# Substitutions in a minibinder against a YqcC-like protein

The target is a YqcC-like domain-containing protein from Gammaproteobacteria.

Target sequence: MPADIPGLLTDIEQALKALGWWQDAPPSPEALASTQPFCVDTLSLPQWLQFVLLPRLRALVAAGSPLPTRIAVYPMAVESFRGMKEDTQALAEAIAQLDEALSGQRVVRDA

Starting minibinder sequence: SPGIRYFLSGYYFRTGKEPEEVSEEEIREQLRQLQETLADADERGLSEEQRRPIAALIREIEEYLASQ

A model of the two together, with the target as the first chain:
Amino acid sequence: MPADIPGLLTDIEQALKALGWWQDAPPSPEALASTQPFCVDTLSLPQWLQFVLLPRLRALVAAGSPLPTRIAVYPMAVESFRGMKEDTQALAEAIAQLDEALSGQRVVRDA
Amino acid sequence: SPGIRYFLSGYYFRTGKEPEEVSEEEIREQLRQLQETLADADERGLSEEQRRPIAALIREIEEYLASQ
């Protein structure tokens, strides 16, 4: 059965908002032009989710284009959120579910 | 561990390339850039929260290349 990709993307958006990590102003064009994976040198993971991942996947869905099938964003979430004071479990879970839906592979959650 | 897919996921959103389209030369160039970013982390003002994911990416790429 096809997964509900638009619903999973909404879950990520809502989790970002619940954490207070959804921002109105985008990062600078220079930050968004990073050539490194996840824009890891210029963006936080919450920014990358809001301004890169969500728009890209939503555009593919809207166009009826093939979605990527080799996605593993959850490990980045684990590393990025380690030690944070905020309760990031809902966001990390939504990311893991997106990885599973896109890849068709079970994602082992970090304890 | 997710292995090289971790790196390639972040790379896909920049380039549109599926893993099969990414050359080893590109992977090595990205490794070099990540290593330089981490080496320059103090000058760039990177926090521990920013450094940790960079180090993880480097580790995964190095493990992948060692297995080739």

All structures are computed, and every binding outcome is inferred from them rather than measured.

## Trial 1: P53->V

P53->V, in binder helix 3, is expected to leave binding about as it is. Valine keeps proline's contacts with target M76 and S80 and also reaches V40 and E79. Nearby, binder R52 gains a salt bridge to target E79 while binder L57 loses target F38, so the changes may cancel. The starting design remains the incumbent, the best design so far.

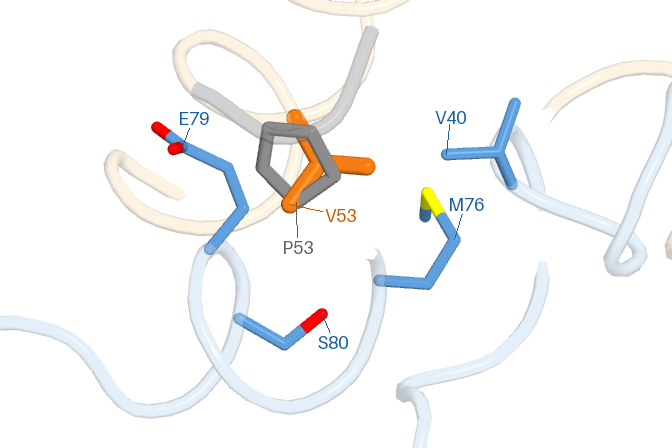
P53->V with target V40, M76, E79 and S80, showing the old side chain in gray, the new one in orange and target residues in blue. The close-ups each come from a single predicted structure, whose polar contacts are dashed; the text counts only contacts that most of the models share.

## Trial 2: I54->Y

In predicted binding, I54->Y in helix 3 is a large step backward from the incumbent. Tyrosine still lies against target V40 and adds a hydrogen bond to the D41 backbone, but the salt bridge between binder R44 and target D41 disappears. The larger ring may displace this charge pair.

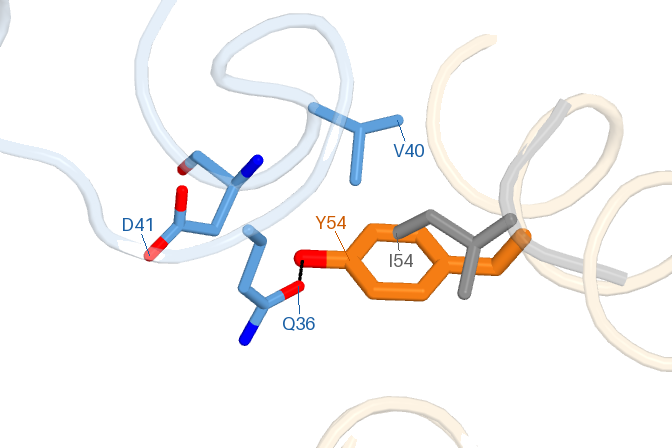
I54->Y with target Q36, V40 and D41.

## Trial 3: S9->M, Q33->Y and R52->N

Modelled engagement of the target wanes sharply with S9->M, Q33->Y and R52->N, one in each helix. Methionine reaches target F38, W48 and V73 but cannot replace serine's hydrogen bonds to the R70 and A72 backbone. Tyrosine loses the bond to target T35, asparagine loses the one to R82, and binder R44 parts from target D41. These polar losses may outweigh the added packing, though no substitution is isolated.

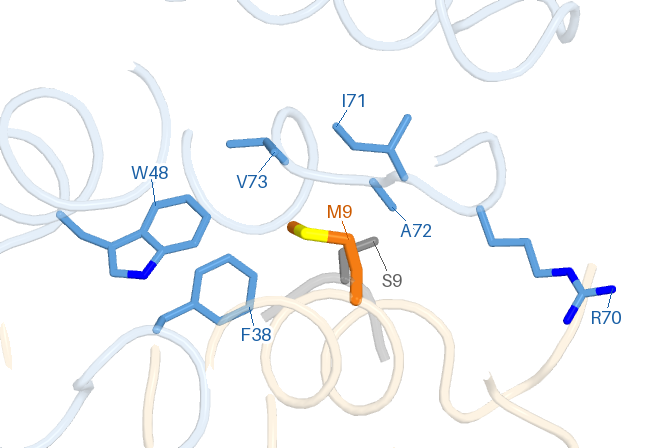
S9->M with target F38, W48 and R70 to V73.

## Trial 4: E49->D

E49->D, in helix 3, is expected to make little difference to binding. Glutamate only grazes target M84, and the shorter aspartate is similarly marginal beside S80 and M84. The charge is conserved, and there is little contact to lose.

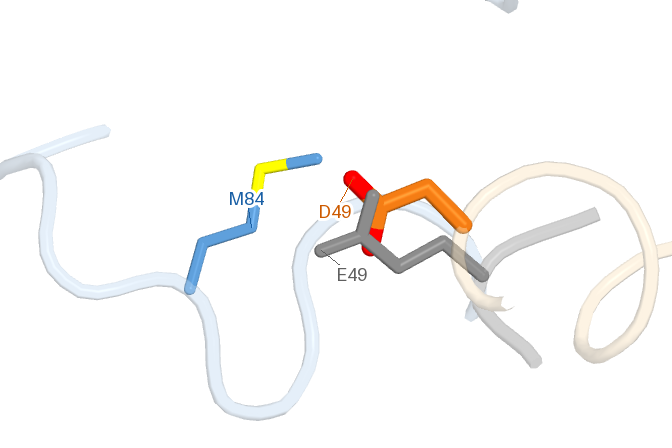
E49->D beside target M84.

## Trial 5: P19->W

For predicted binding, P19->W in the loop after helix 1 is neither a gain nor a loss. Tryptophan rests on target R70, as proline does, and hydrogen-bonds to its backbone. Binder E18 also gains contacts along target P68 to R70. The contacts do not explain why these additions bring no benefit.

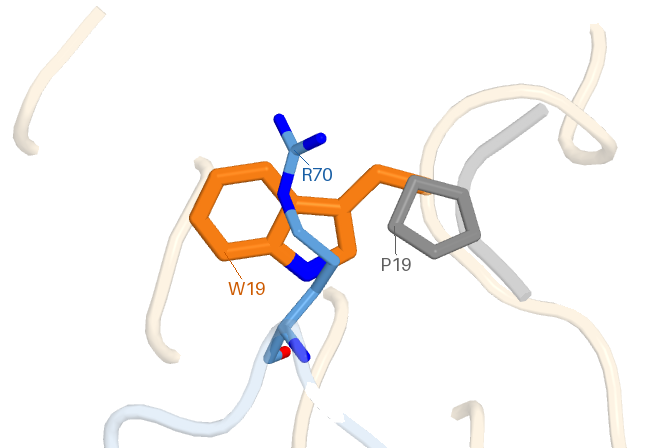
P19->W beside target R70.

## Trial 6: E49->F

Computed engagement by the E49->F variant persists essentially unchanged. Unlike glutamate, the ring settles against target G83 and M84. However, binder R52 loses its hydrogen bond to the target E79 backbone and binder L57 leaves target F38, which may offset the new packing.

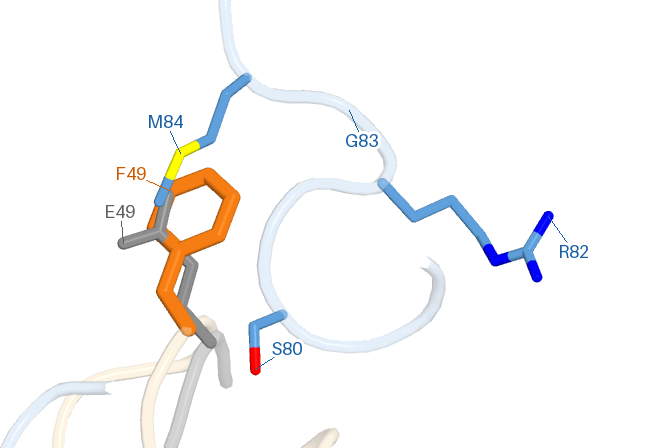
E49->F with target S80, R82, G83 and M84.

## Trial 7: Q30->T

Q30->T, in helix 2, is expected to leave binding much the same. The shorter threonine gives up a hydrogen bond to the target T35 backbone and sits against P37 instead. Binder Q33 also loses its bond to target T35, suggesting that these polar links are replaceable.

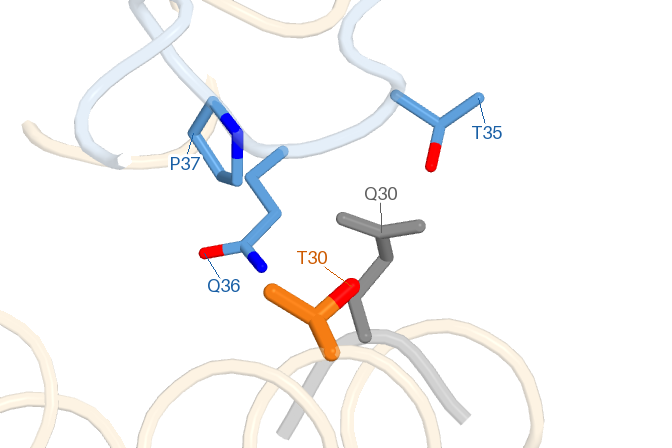
Q30->T with target T35, Q36 and P37.

## Trial 8: R5->E, G10->F and R52->W

Together, R5->E, G10->F and R52->W are a major setback for predicted binding. In helix 1, the charge reversal removes hydrogen bonds to target Q105 and the I71 backbone, while phenylalanine places a ring against P37 where there was no side chain. In helix 3, tryptophan lies on target E79 without arginine's backbone bonds. Crowding, lost hydrogen bonds or both could be responsible.

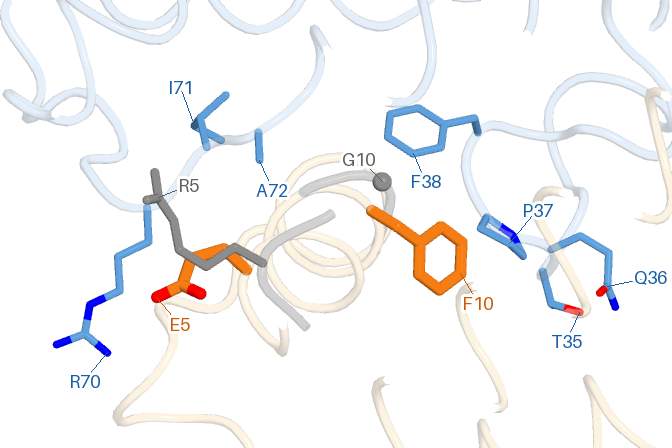
G10->F and R5->E with target T35 to F38 and R70 to A72.

## Trial 9: Y6->R, F7->E and E20->M

Modelled engagement falls steeply with Y6->R, F7->E and E20->M. In helix 1, arginine keeps target P75 but loses F38 and M76, and glutamate gives up phenylalanine's packing against P37. In the loop, methionine cannot form the salt bridge to target R70. Charged side chains plausibly suit the nonpolar surface poorly, but their effect cannot be separated from that of the broken bridge.

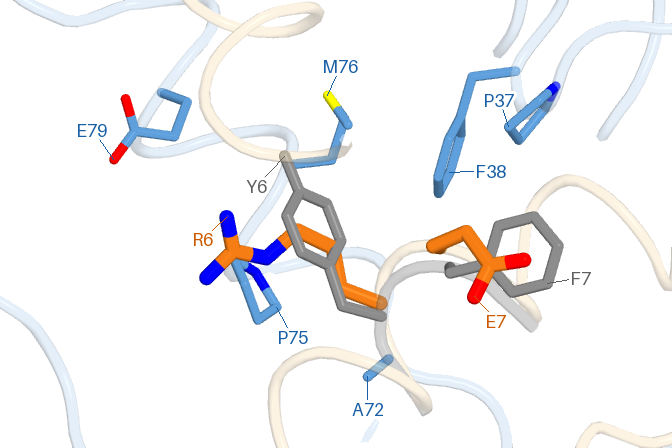
Y6->R and F7->E with target P37, F38, P75 and M76.

## Trial 10: F13->D, E49->I and R59->E

F13->D, E49->I and R59->E are expected to weaken binding. In helix 1, F13 nestles among target W48, L53, R56, L57 and I71, whereas aspartate only meets V52 and bonds to R56 through its own backbone. The helix 3 positions make little contact before or after. Removing the ring from a largely hydrophobic pocket is thus the likeliest cause, although it is not tested alone.

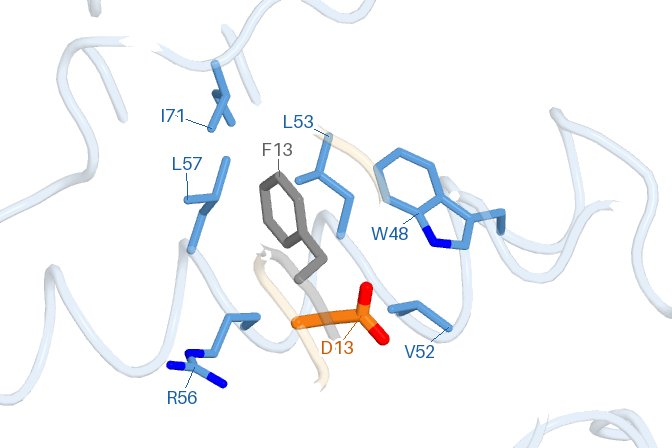
F13->D with target W48, V52, L53, R56, L57 and I71.

## Trial 11: Q33->I

In predicted binding, Q33->I in helix 2 is level with the incumbent. A hydrogen bond to target T35 gives way to packing against Q36. As in trial 7, that bond appears dispensable.

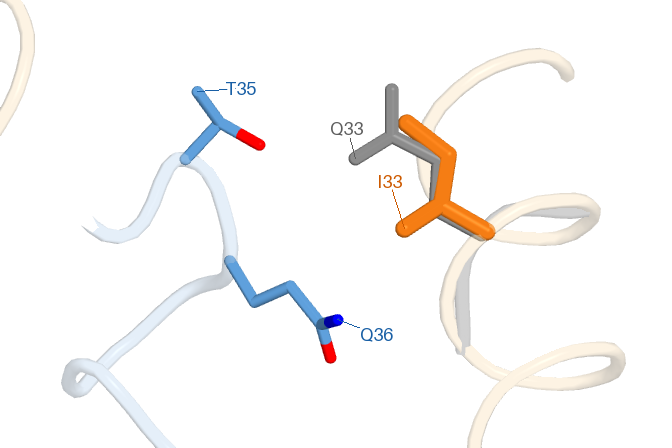
Q33->I with target T35 and Q36.

## Trial 12: P2->D

Computed engagement holds steady with P2->D, near the binder's N terminus. Proline touches target P75, whereas aspartate finds no stable partner, and binder P53 also loses target M76. Neither contact seems essential in the starting design, which is still the incumbent.

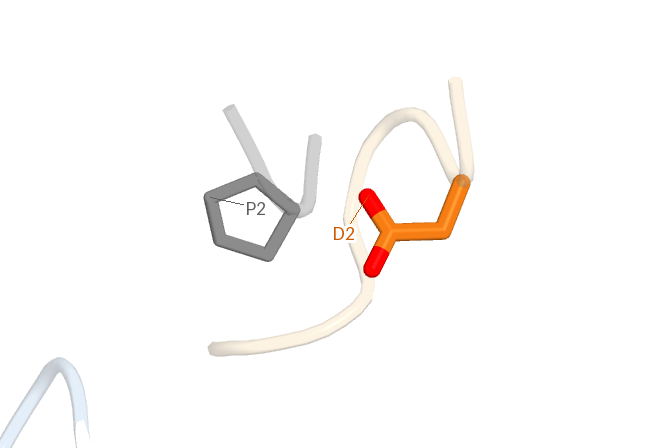
P2->D with the old binder laid onto the new pose and no target residue near enough to draw.

## Trial 13: P53->N

P53->N is expected to improve binding. Asparagine retains the contacts with target M76 and S80 and adds a hydrogen bond to S80. Binder E49 now meets target S44 and S80 and bonds to the L45 backbone. Since valine at position 53 is neutral, the gain probably reflects the polar amide and the rearrangement around it more than the removal of proline. This variant becomes the incumbent.

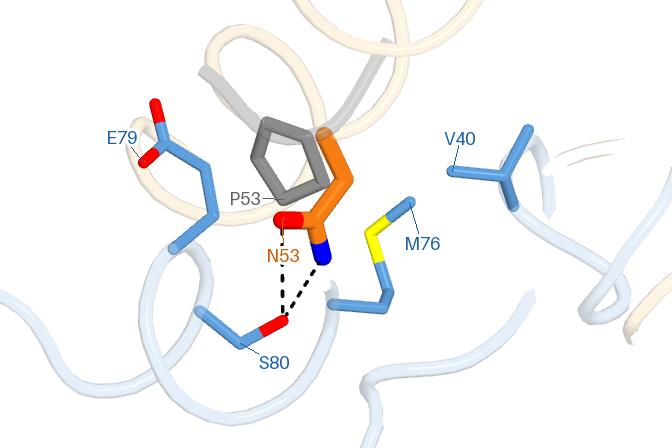
P53->N with target V40, M76, E79 and S80.

## Trial 14: R14->L

In predicted binding, R14->L in helix 1 is an improvement over the incumbent. Arginine only skims target S34 and T35, while leucine fits against T35 and Q36, with no contact changes elsewhere. A compact nonpolar side chain appears to suit this loop surface better than a long, charged one. R14->L is carried forward with P53->N.

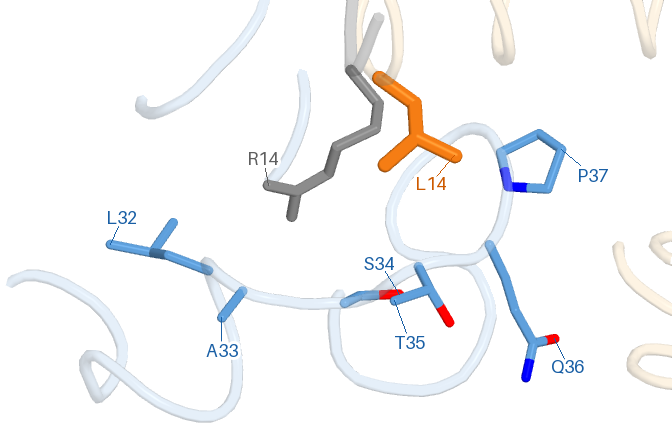
R14->L with target L32 to P37.

## Trial 15: Y6->P, E18->L and A56->F

Modelled engagement intensifies with Y6->P, E18->L and A56->F. Proline in helix 1 keeps target P75 but releases M76, while phenylalanine in helix 3 covers P75, M76 and E79, well beyond alanine's reach. Leucine in the loop makes no lasting contact, and binder E49 gains a hydrogen bond to target S80 and packing against M84. The new ring may take over the role of the old one, although the individual contributions are unresolved. All three substitutions enter the incumbent.

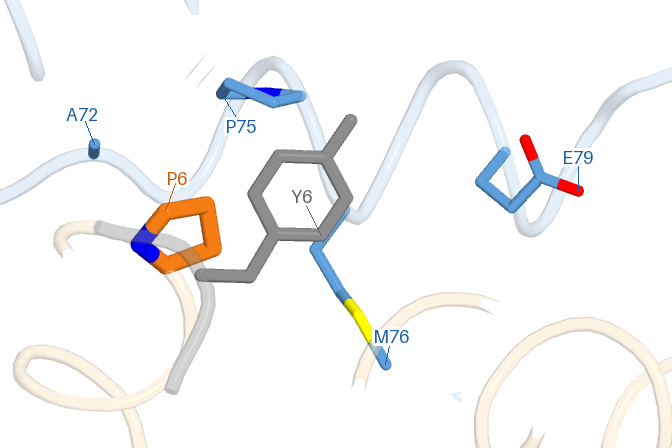
Y6->P with target A72, P75, M76 and E79.

## Trial 16: Y12->L, P19->D and L57->F

Y12->L, P19->D and L57->F are expected to weaken binding greatly. Leucine in helix 1 loses tyrosine's contact with target P68. Aspartate hydrogen-bonds to target T69 and R70, but neighboring binder E20 loses its salt bridge to that arginine. Phenylalanine in helix 3 adds target P37 to F38, V40 and M76, possibly crowding an already filled site. The added contacts apparently fail to compensate, and the incumbent stands.

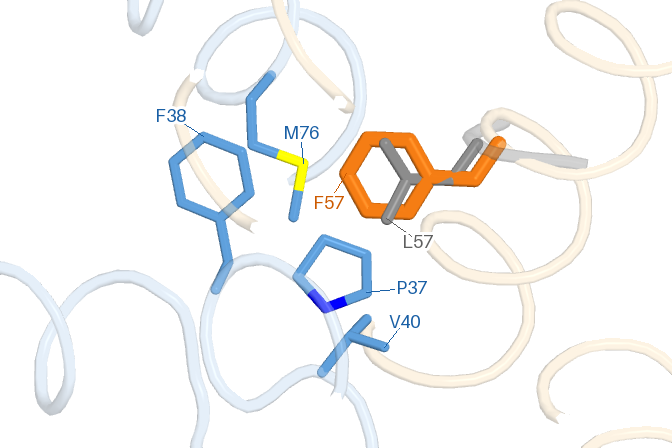
L57->F with target P37, F38, V40 and M76.

## Trial 17: S9->I, F13->W and F56->R

For predicted binding, S9->I, F13->W and F56->R are a large step backward. Isoleucine adds nonpolar contacts but loses the hydrogen bond to the target A72 backbone, as methionine does in trial 3. Tryptophan retains phenylalanine's pocket contacts and extends to target P68. Arginine keeps target E79 but uncovers P75 and M76. The losses at binder positions 9 and 56 are plausible causes, though tryptophan's bulk may also matter.

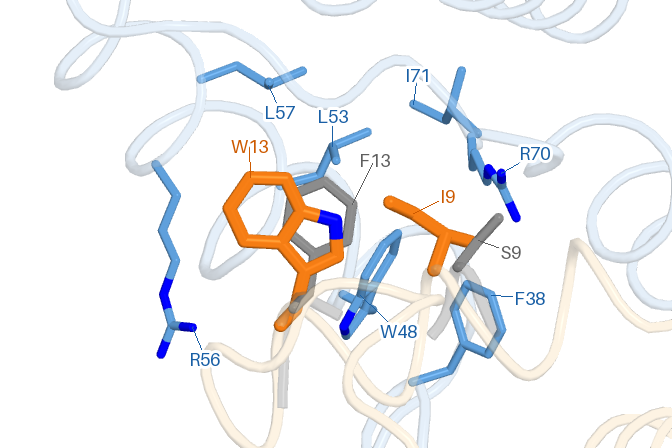
F13->W and S9->I with target F38, W48, L53, R56, L57, R70 and I71.

## Trial 18: G10->Q, Q33->Y and N53->K

Computed engagement drops markedly with G10->Q, Q33->Y and N53->K. Glutamine reaches target W48, tyrosine loses the T35 hydrogen bond, and lysine exchanges S80 for a bond to the L43 backbone. Binder E20 and R44 lose their salt bridges, and binder T37 loses its bond to target Q36. Such scattered losses suggest that the larger side chains shift the whole binder. The incumbent is retained.

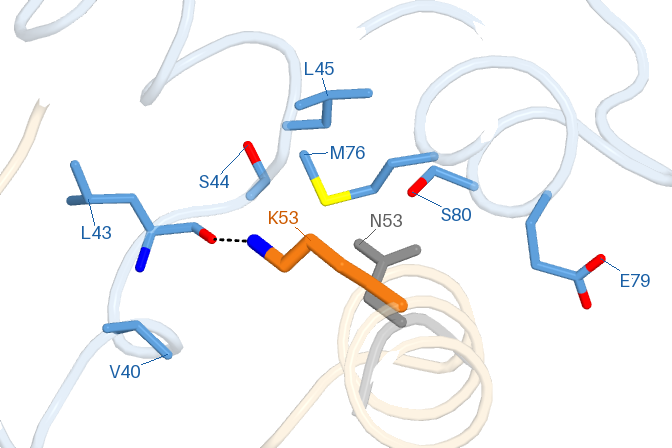
N53->K with target V40, L43, S44, L45, M76, E79 and S80.

## The final design and what the target favors

The best design comes from trial 15 and carries Y6->P, R14->L, E18->L, P53->N and A56->F. It is predicted to bind far better than the starting design, and its interface is modelled with confidence.

Final sequence: SPGIRPFLSGYYFLTGKLPEEVSEEEIREQLRQLQETLADADERGLSEEQRRNIAFLIREIEEYLASQ

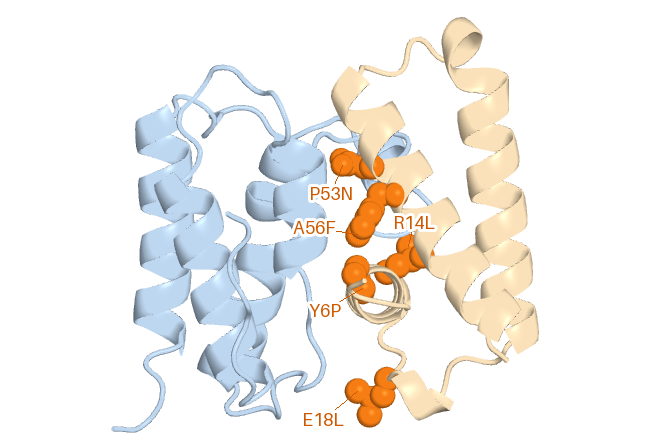
The final complex, with the target in pale blue, the binder in pale orange and side chains that differ from the start as orange spheres.

The predictions favor nonpolar packing from helices 1 and 3. In helix 1, binder F13 occupies the pocket of target W48, L53, R56 and L57, binder F7 and L14 cover target T35 to P37, and binder Y12 meets target P68. In helix 3, aliphatic I54 and L57 sit on target V40. An aromatic ring covers target P75 and M76, supplied first by binder Y6 and finally by F56.

The favored polar residues are serine at binder position 9, bonded to the target backbone, and asparagine at 53. The asparagine's hydrogen bond to target S80 is absent from the final model, where binder E49 bonds to that serine. Salt bridges from binder E20 to target R70 and from binder R44 to target D41 appear worth preserving, since every variant that loses either is predicted to bind far worse.

The predictions disfavor tyrosine at binder position 54. Evidence from combined substitutions also argues, less firmly, against bulk at 9 and 10 and against replacing interface aromatics with charged residues. Positions 2, 19, 30, 33 and 49 tolerate the single substitutions tried in the starting design, but gain nothing from them.